The target was Growth arrest and DNA-damage-inducible protein-interacting protein 1, from Rhodanobacteraceae.

Target sequence: MASRDWIDIESFEAINDTEQFDRPDIPRVEAVLSGAPERDWQQFFLVRARALEQSHPGLKMEILADRLGFHTRAAHAQETCLLVHEAVQGTNQDYAAQKAAEEKRIADRNQEVQELIAKMKDINADWPPARPAE

Starting nanobody (numbered sequentially, not by an antibody scheme): QWQLVESGGGLVQAGGSLRLSCTASGFTVSFYHMGWYRQTAGNEREWVAFIYQNGSTSYADSVKGRFTISRDNAKNTVYLQMNSLKPEDTAVYYCAASRGLKESSAHWGQGTPVTVSS

Predicted starting complex, target first:
């Protein structure tokens, strides 16, 4: 499986619903993703998707496996695909920033433990403290 | 009237194989995304495998290499071949037909139970 940390859109497929009797008002497109995104990636995507849907009612983005579905009319398809691309790329950046922050948090915590170990060695070297003067 | 009828579930020993079938009536399977989901008691349904309208397929990581989804348009039937079964594959398996990706927009079968004993 391709890396799940960075997701690219490889291609788009218009869903042919002309043989379906329960067709949506606005046709559906599915982007084929470079891999199935991890859960945390999808959570960042959902935030961006909901924000984009507020300014573009009817877009209705969803992800399952390595597919991202949305709705667009042909007249707006170029613009819509670019908006979806930008949301995916922004999600990549959000997820990378989360991973970098987590790496830093772990490294900082490990350094704190090493400093504590050194401090306990210093404390133990002089333990017990001098007795108070009588 | 749309109907999806699953069959082929049962009890099998770990390492064994089963083939699930899902036969549709009232619609043509090749016009929809078709898939299999599974559910254990007290948990949400999880997707297992999808065969898309155009014939391409996707699999959950937990089943890749062991399960194969396929479609027989002449029989209006979708299959899930399950090999190298593990006890963690124990679940009720549901066939779904969908135009979208989220399970909330799918038509569901009644389910067929699969039990994998160790």
């Amino acid at each position: 499986m391709a890396s799940r940390d960075w997701i690219d859109i490889e291609s788009f497929e218009a869903i042919n619903d002309t043989e379906q009797f329960d067709r949506p008002d606005i046709p559906r497109v599915e982007a084929v993703l470079s891999g199935a995104p991890e859960r945390d990636w999808q959570q960042f995507f959902l935030v961006r998707a909901r924000a984009l849907e507020q300014s573009h009612p009817g877009l209705k983005m969803e992800i399952l496996a390595d597919r991202l579905g949305f709705h667009t009319r042909a007249a707006h398809a170029q613009e819509t695909c670019l908006l979806v691309h930008e949301a995916v790329q922004g999600t990549n950046q959000d997820y990378a920033a989360q991973k970098a922050a987590e790496e830093k948090r772990i490294a900082d915590r490990n350094q704190e433990v090493q400093e504590l170990i050194a401090k306990m060695k210093d404390i133990n070297a002089d333990w017990p403290p001098a007795r108070p003067a009588e | 009237q749309w109907q999806l009828v699953e069959s082929g579930g049962g009890l099998v020993q770990a390492g064994g194989s089963l083939r699930l079938s899902c036969t549709a009536s009232g619609f043509t399977v090749s016009f929809y995304h078709m898939g299999w989901y599974r559910q254990t008691a007290g948990n949400e349904r999880e997707w297992v495998a999808f065969i898309y309208q155009n014939g391409s397929t996707s699999y959950a990581d937990s089943v890749k290499g062991r399960f194969t989804i396929s479609r027989d348009n002449a029989k209006n039937t979708v299959y899930l071949q399950m090999n190298s079964l593990k006890p963690e594959d124990t679940a009720v398996y549901y066939c779904a037909a969908s135009r979208g990706l989220k399970e909330s927009s799918a038509h569901w079968g009644q389910g067929t139970p699969v039990t994998v004993s160790s």

Every structure and effect on binding here is a prediction model's best guess, and nothing was measured.

## Variant 1: R99T/L101Y

The R99T/L101Y variant showed better predicted binding than the starting nanobody. In CDR3, Arg99 had formed a salt bridge with target Asp22 and lain against Gln20 and Pro24, whereas Thr99 only grazed Gln20 and Arg28. Leu101 had sat among target Glu30, Glu62, Leu64 and their neighbours, while Tyr101 rested on Pro24 and His71. These contacts did not readily explain the gain, and neither mutation could be credited alone. Both were carried forward in the incumbent, the best design so far.

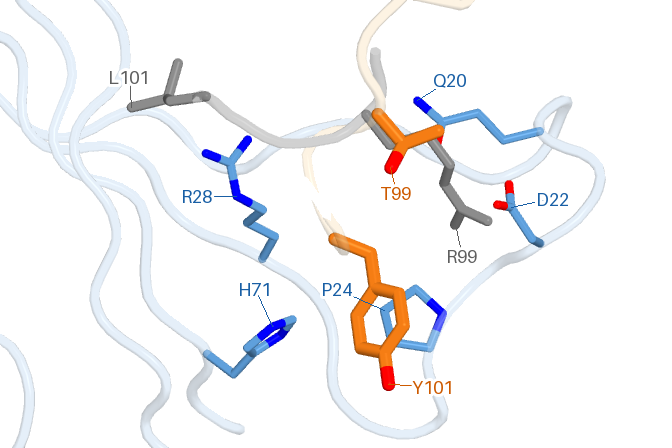
R99T/L101Y with the old binder laid onto the new pose, showing old side chains in gray, new ones in orange and target Gln20, Asp22, Pro24, Arg28 and His71 in blue. In every panel, a dashed line is a polar contact in that particular model; the text goes by what most predictions agree on, which may be fewer bonds.

## Variant 2: G100Q

When G100Q was made, binding was predicted to be comparable to the incumbent's. Gly100 in CDR3 had brushed target Arg28 and Glu30, and glutamine made similarly faint contact with Arg28 and Glu62. The binder's Tyr101 traded target His71 for Glu30 and Glu62, with no evident net benefit, so glycine stayed.

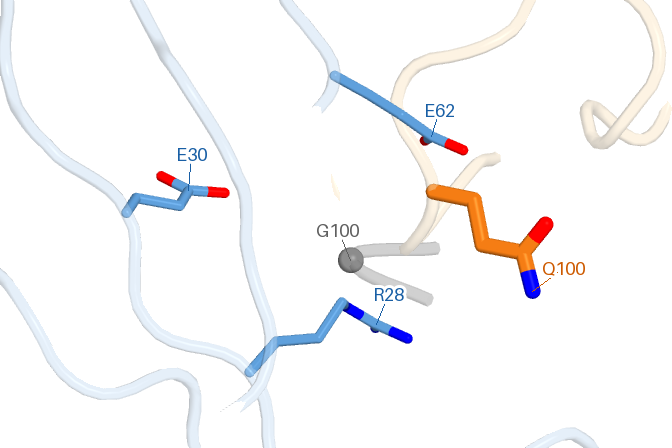
G100Q beside target Arg28, Glu30 and Glu62.

## Variant 3: Y32Q

With Y32Q on the binder, predicted affinity decreased sharply. Tyr32 in CDR1 had leaned on target Gln20 and hydrogen-bonded to the backbone of Phe21, but the variant could not be placed reliably. Glutamine can also form hydrogen bonds, so the ring's shape or reach may have been what mattered.

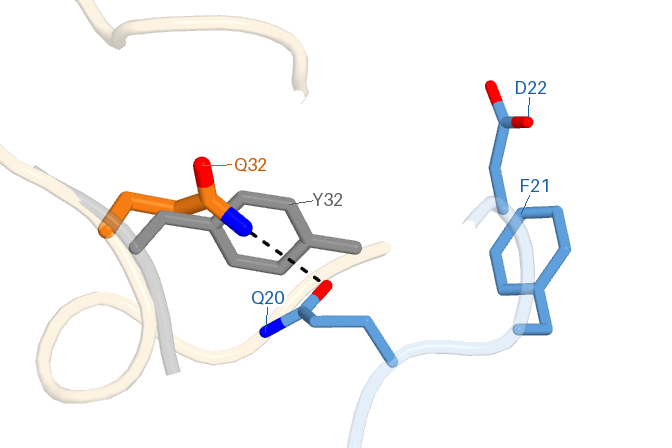
Y32Q with target Gln20, Phe21 and Asp22.

## Variant 4: S58R

In silico, the S58R variant's affinity declined relative to the incumbent. Ser58 in CDR2 had hydrogen-bonded to target Asp66. Arginine might look like a natural partner for that acid, yet no dependable binding mode emerged. Perhaps the site suited a short hydroxyl and lacked room for a long side chain.

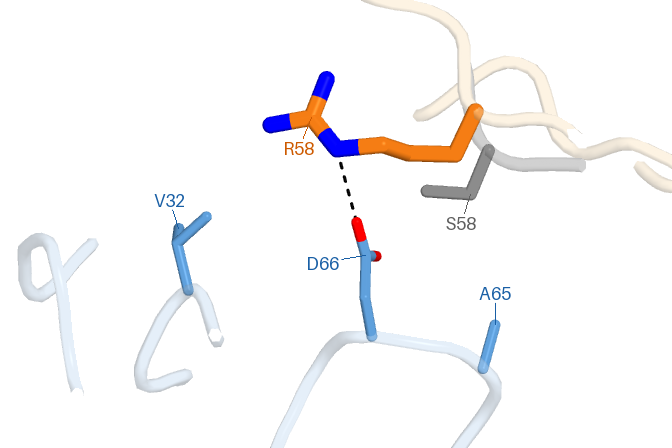
S58R near target Val32, Ala65 and Asp66.

## Variant 5: G100Y/E103W

With G100Y/E103W, the modelled complex seemed about as tightly bound as before. In CDR3, Tyr100 only skimmed target Arg28 and His71, adding little over glycine. The backbone of Glu103 had hydrogen-bonded to target Glu62, while Trp103 found no lasting partner. Neither ring settled against the target, and neither was kept.

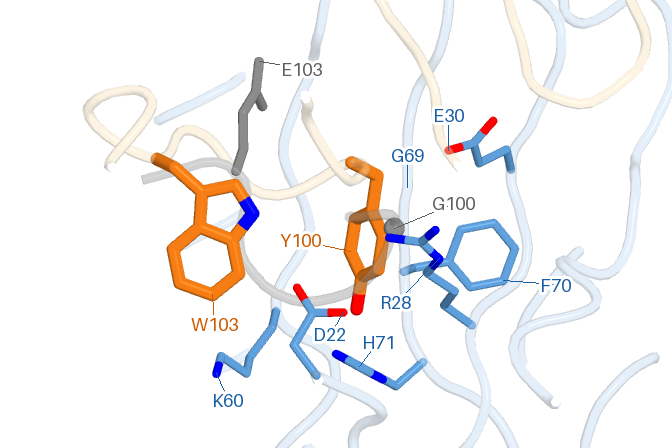
G100Y/E103W with target residues including Arg28, Glu30, Lys60 and His71.

## Variant 6: S58N

The S58N variant showed poorer predicted binding. Its placement was uncertain, so no replacement for the bond between Ser58 and target Asp66 could be identified. Asparagine is neutral and much smaller than arginine, which suggested that serine's particular size and hydrogen-bond geometry counted for more than polarity alone.

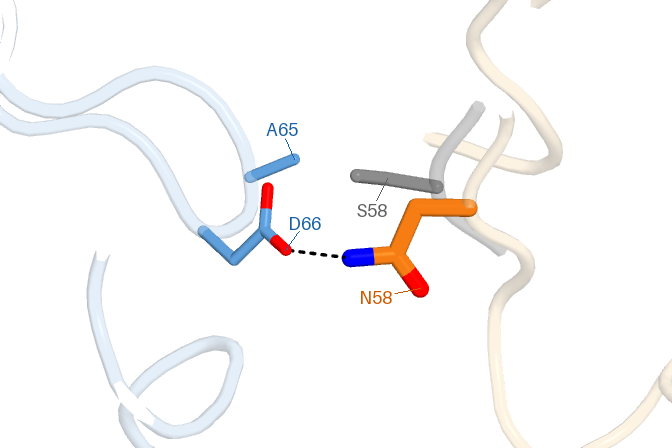
S58N beside target Ala65 and Asp66.

## Variant 7: S98T

When S98T was introduced, expected binding remained comparable. Serine and threonine at this CDR3 position both made only glancing contact with target Leu64, so the added methyl apparently had little to do. The binder's Tyr101 left target His71 at no evident cost. Ser98 was retained.

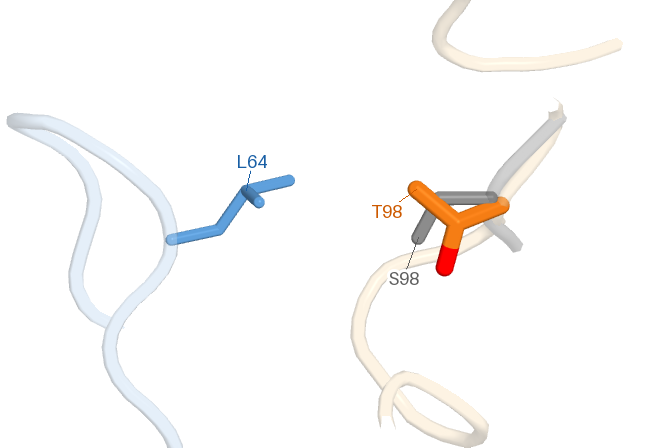
S98T near target Leu64.

## Variant 8: F31T/Y101V

Putting F31T/Y101V on the binder left predicted affinity roughly matched to the incumbent's. In CDR1, Thr31 kept the backbone hydrogen bond to target Gln20 but lacked the ring that had covered Glu19. Val101 exchanged target Pro24 and His71 for Leu64 and Arg67, and its backbone bonded to Glu30. Gains and losses may have cancelled, and the pair was not kept.

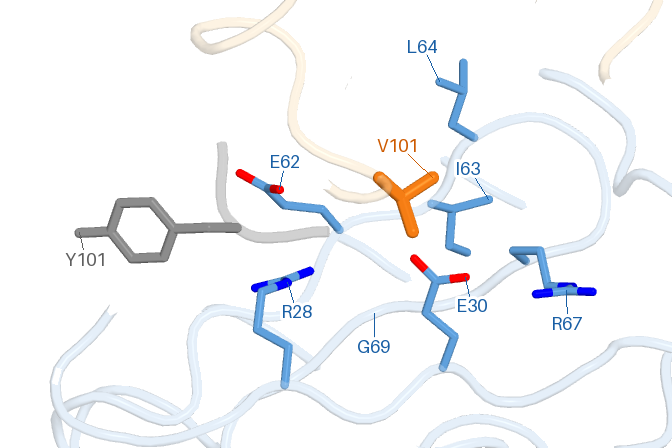
Y101V with the old binder laid onto the new pose, among target residues including Glu30, Leu64 and Arg67.

## Variant 9: Y52W

In silico, the Y52W variant's affinity improved over the incumbent. Tyr52 in CDR2 had hydrogen-bonded to target Asp66 and rested on Arg67. Tryptophan gave up that bond but spread across Leu64, Ala65 and Arg67, while the binder's Phe50 also reached Ala65 and its Tyr101 met target Lys60. The larger ring probably buried more nonpolar surface while still offering arginine an aromatic face. Y52W was carried forward.

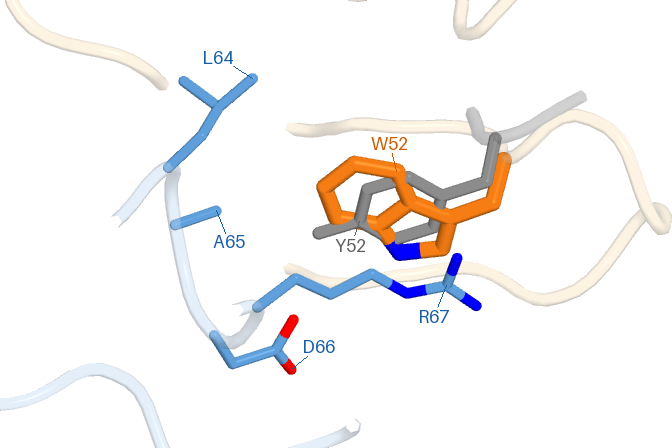
Y52W against target Leu64, Ala65, Asp66 and Arg67.

## Variant 10: G100F

With G100F, the modelled complex seemed more loosely bound. Gly100 had made a backbone hydrogen bond to target Arg28, and phenylalanine replaced it with broad contact across Arg28, Glu30, Glu62, Ile63, Leu64, Arg67 and Gly69. Covering charged groups without giving them a polar partner may have been costly. The glutamine and tyrosine tolerated here earlier had hardly engaged the target.

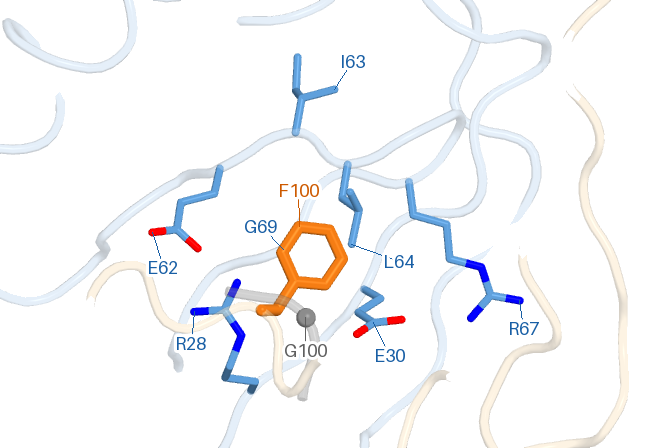
G100F among target residues including Arg28, Glu30, Glu62 and Leu64.

## Variant 11: W52D

The W52D variant showed far poorer predicted binding and had no well-defined position on the target. Aspartate removed the ring that had covered target Leu64, Ala65 and Arg67. Any attraction to Arg67 was presumably outweighed by the lost packing and by repulsion from nearby Asp66.

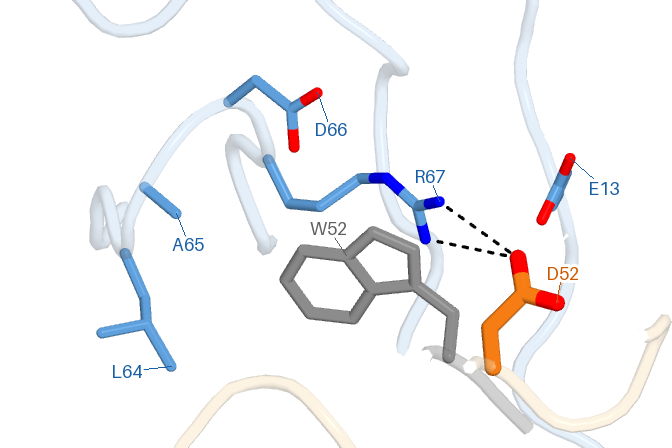
W52D with target Glu13, Leu64, Ala65, Asp66 and Arg67.

## Variant 12: W52F

When W52F was made, binding was predicted to be poorer. Phenylalanine still met target Arg67 but fell short of Leu64 and Ala65, and the binder's Phe50 lost Ala65 too. Tyrosine had likewise missed those two residues, suggesting that a single ring was too small for this patch.

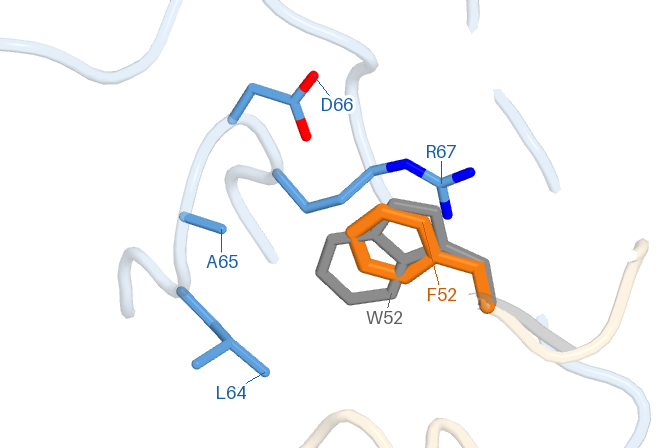
W52F beside target Leu64, Ala65, Asp66 and Arg67.

## Variant 13: A106F

With A106F on the binder, computed affinity decreased relative to the incumbent. Ala106 in CDR3 had made no consistent contact, whereas phenylalanine reached target Leu64. The binder's Ser58 and Tyr101 gained hydrogen bonds to target Arg67 and Glu30 respectively, but its His33 lost both bonding and packing with Glu30. The rigid ring may have been awkward to accommodate, though the contacts gave no clear answer.

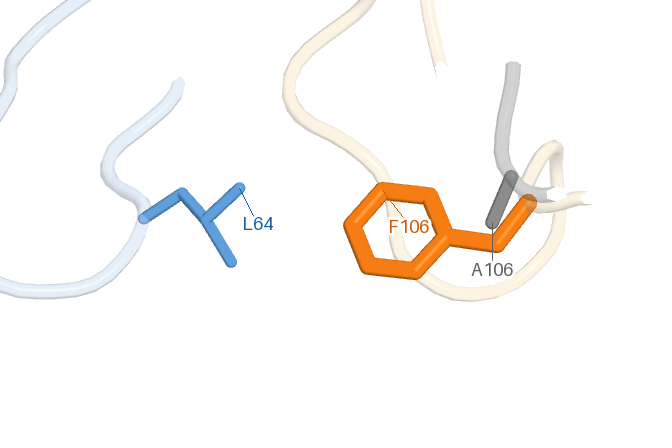
A106F next to target Leu64.

## Variant 14: A106L

In silico, the A106L variant's affinity improved over the incumbent. Leucine reached target Leu64, as alanine had not, and the nanobody shifted on the target. Framework Glu44 gained a salt bridge with target Arg39, Ser58 bonded to target Arg67, and Phe31 settled against target Gln20. In exchange, the binder's Tyr32 let go of Gln20 and Phe21, and its His33 lost the bond to Glu30.

Since phenylalanine had also reached Leu64, the advantage probably lay in leucine's shape and the orientation it allowed. A106L joined the incumbent.

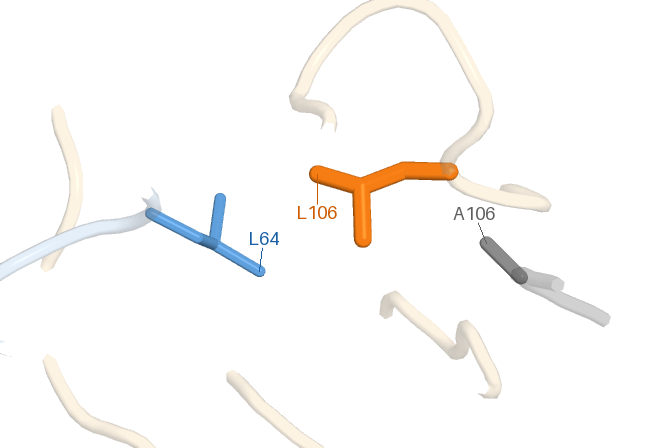
A106L next to target Leu64.

## Variant 15: N54R/Y101L

With N54R/Y101L, the predicted complex seemed more loosely bound. Asn54 in CDR2 had hydrogen-bonded to target Glu13, while arginine bonded to the backbone of Ala14 instead. By now Tyr101 lay across target Glu30, Glu62, Leu64, Arg67 and Gly69, with a hydrogen bond to Glu30 and a backbone pairing with Ile63. Leucine kept much of that packing but neither bond. Either mutation could have caused the decline.

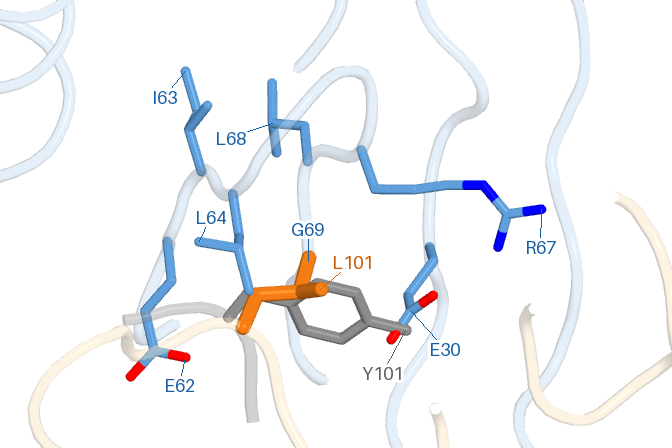
Y101L among target residues including Glu30, Glu62, Leu64 and Arg67.

## Variant 16: S56H

The S56H variant showed essentially unchanged predicted binding. Ser56 in CDR2 had hydrogen-bonded to target Arg67, whereas histidine only brushed Glu13 and Arg67. A new bond from the binder's Asn54 to target Glu30 may have compensated, or the serine's bond may have been worth little. Ser56 stayed.

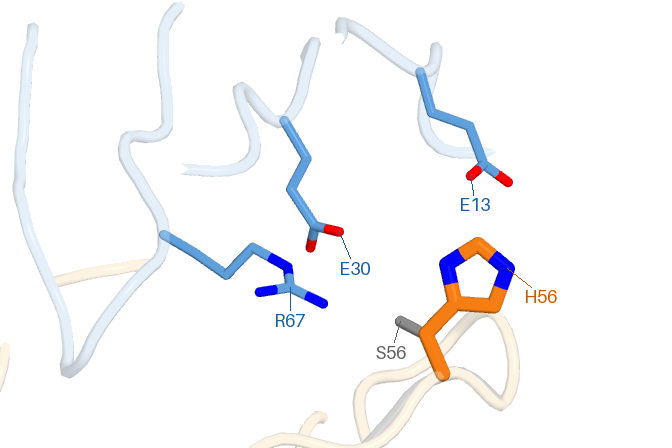
S56H near target Glu13, Glu30 and Arg67.

## Variant 17: Y101I

When Y101I was introduced, binding was expected to be poorer. Isoleucine touched target Arg28, Glu62 and Gly69 but lost tyrosine's bonds to Glu30 and Ile63. The binder's Tyr32 and His33 recovered earlier contacts, while Trp52 left target Leu64 and Ser58 released Arg67. This resembled the Leu101 variant and suggested that tyrosine helped hold the shifted orientation. Valine had been tolerated alongside F31T, but that was before the shift.

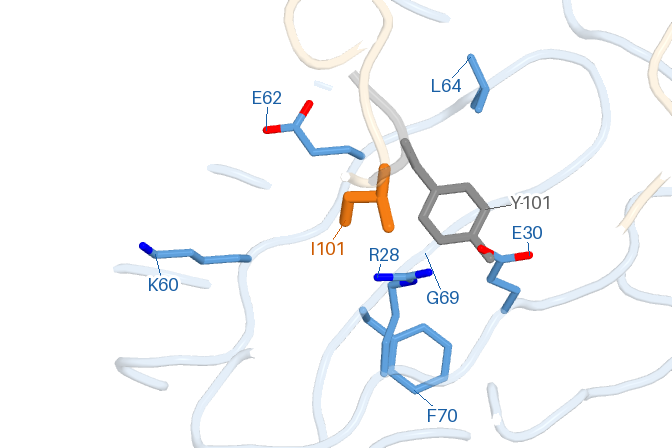
Y101I among target residues including Arg28, Glu30, Glu62 and Gly69.

## Variant 18: F31K/W52E

With F31K/W52E on the binder, predicted affinity decreased steeply, and no convincing arrangement of the complex emerged. Phe31 had covered target Glu19 and Gln20, and Trp52 had covered Leu64, Ala65 and Arg67. The two effects could not be separated, although W52D suggested that an acid at position 52 might have been enough.

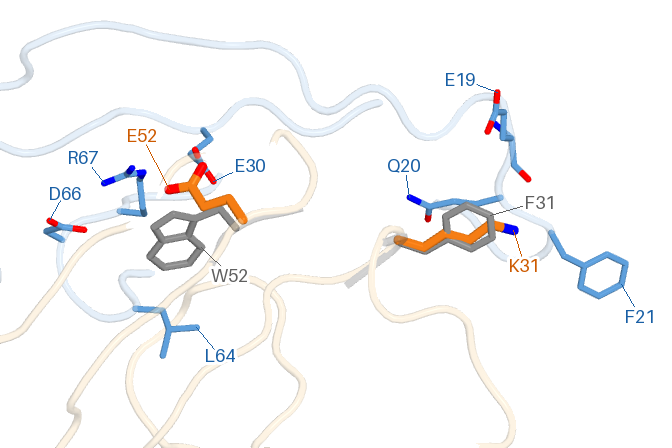
F31K/W52E with the variant laid onto the earlier design's pose, near target residues including Glu19, Gln20, Leu64 and Arg67.

## The final design

The best design carried Y52W/R99T/L101Y/A106L. It was predicted to bind far better than the starting nanobody, with moderate confidence in the modelled interface.

Final sequence: QWQLVESGGGLVQAGGSLRLSCTASGFTVSFYHMGWYRQTAGNEREWVAFIWQNGSTSYADSVKGRFTISRDNAKNTVYLQMNSLKPEDTAVYYCAASTGYKESSLHWGQGTPVTVSS

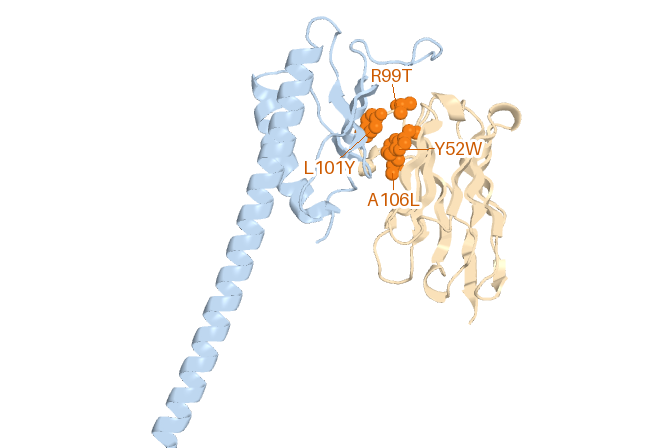
The final complex, with the target in pale blue, the binder in pale orange and side chains that differ from the start as orange spheres.

The predictions favored a binder that surrounded target Leu64 and Ala65 with well-fitted nonpolar side chains: tryptophan at 52, supported by Phe50, and leucine at 106. In the final orientation they preferred tyrosine at 101, which combined broad packing with a hydrogen bond to target Glu30. Position 58 did best with a small serine facing target Asp66 and Arg67. Thr99 contacted target Arg28 through its backbone, though its contribution was never isolated.

Around that core, the binder's Phe31 covered target Glu19 and Gln20, Asn54 bonded to target Glu13, and framework Glu44 and Asp61 paired with target Arg39 and Arg4. Positions 56 and 98 tolerated the changes tried.

The predictions disfavored an acid or a smaller ring at 52, larger polar residues at 58, glutamine in place of Tyr32 (tested before the shift), isoleucine at 101, and phenylalanine at 100 or 106. Both phenylalanines added contacts of their own, so shape and chemical fit appeared to matter more than simply touching more of the target.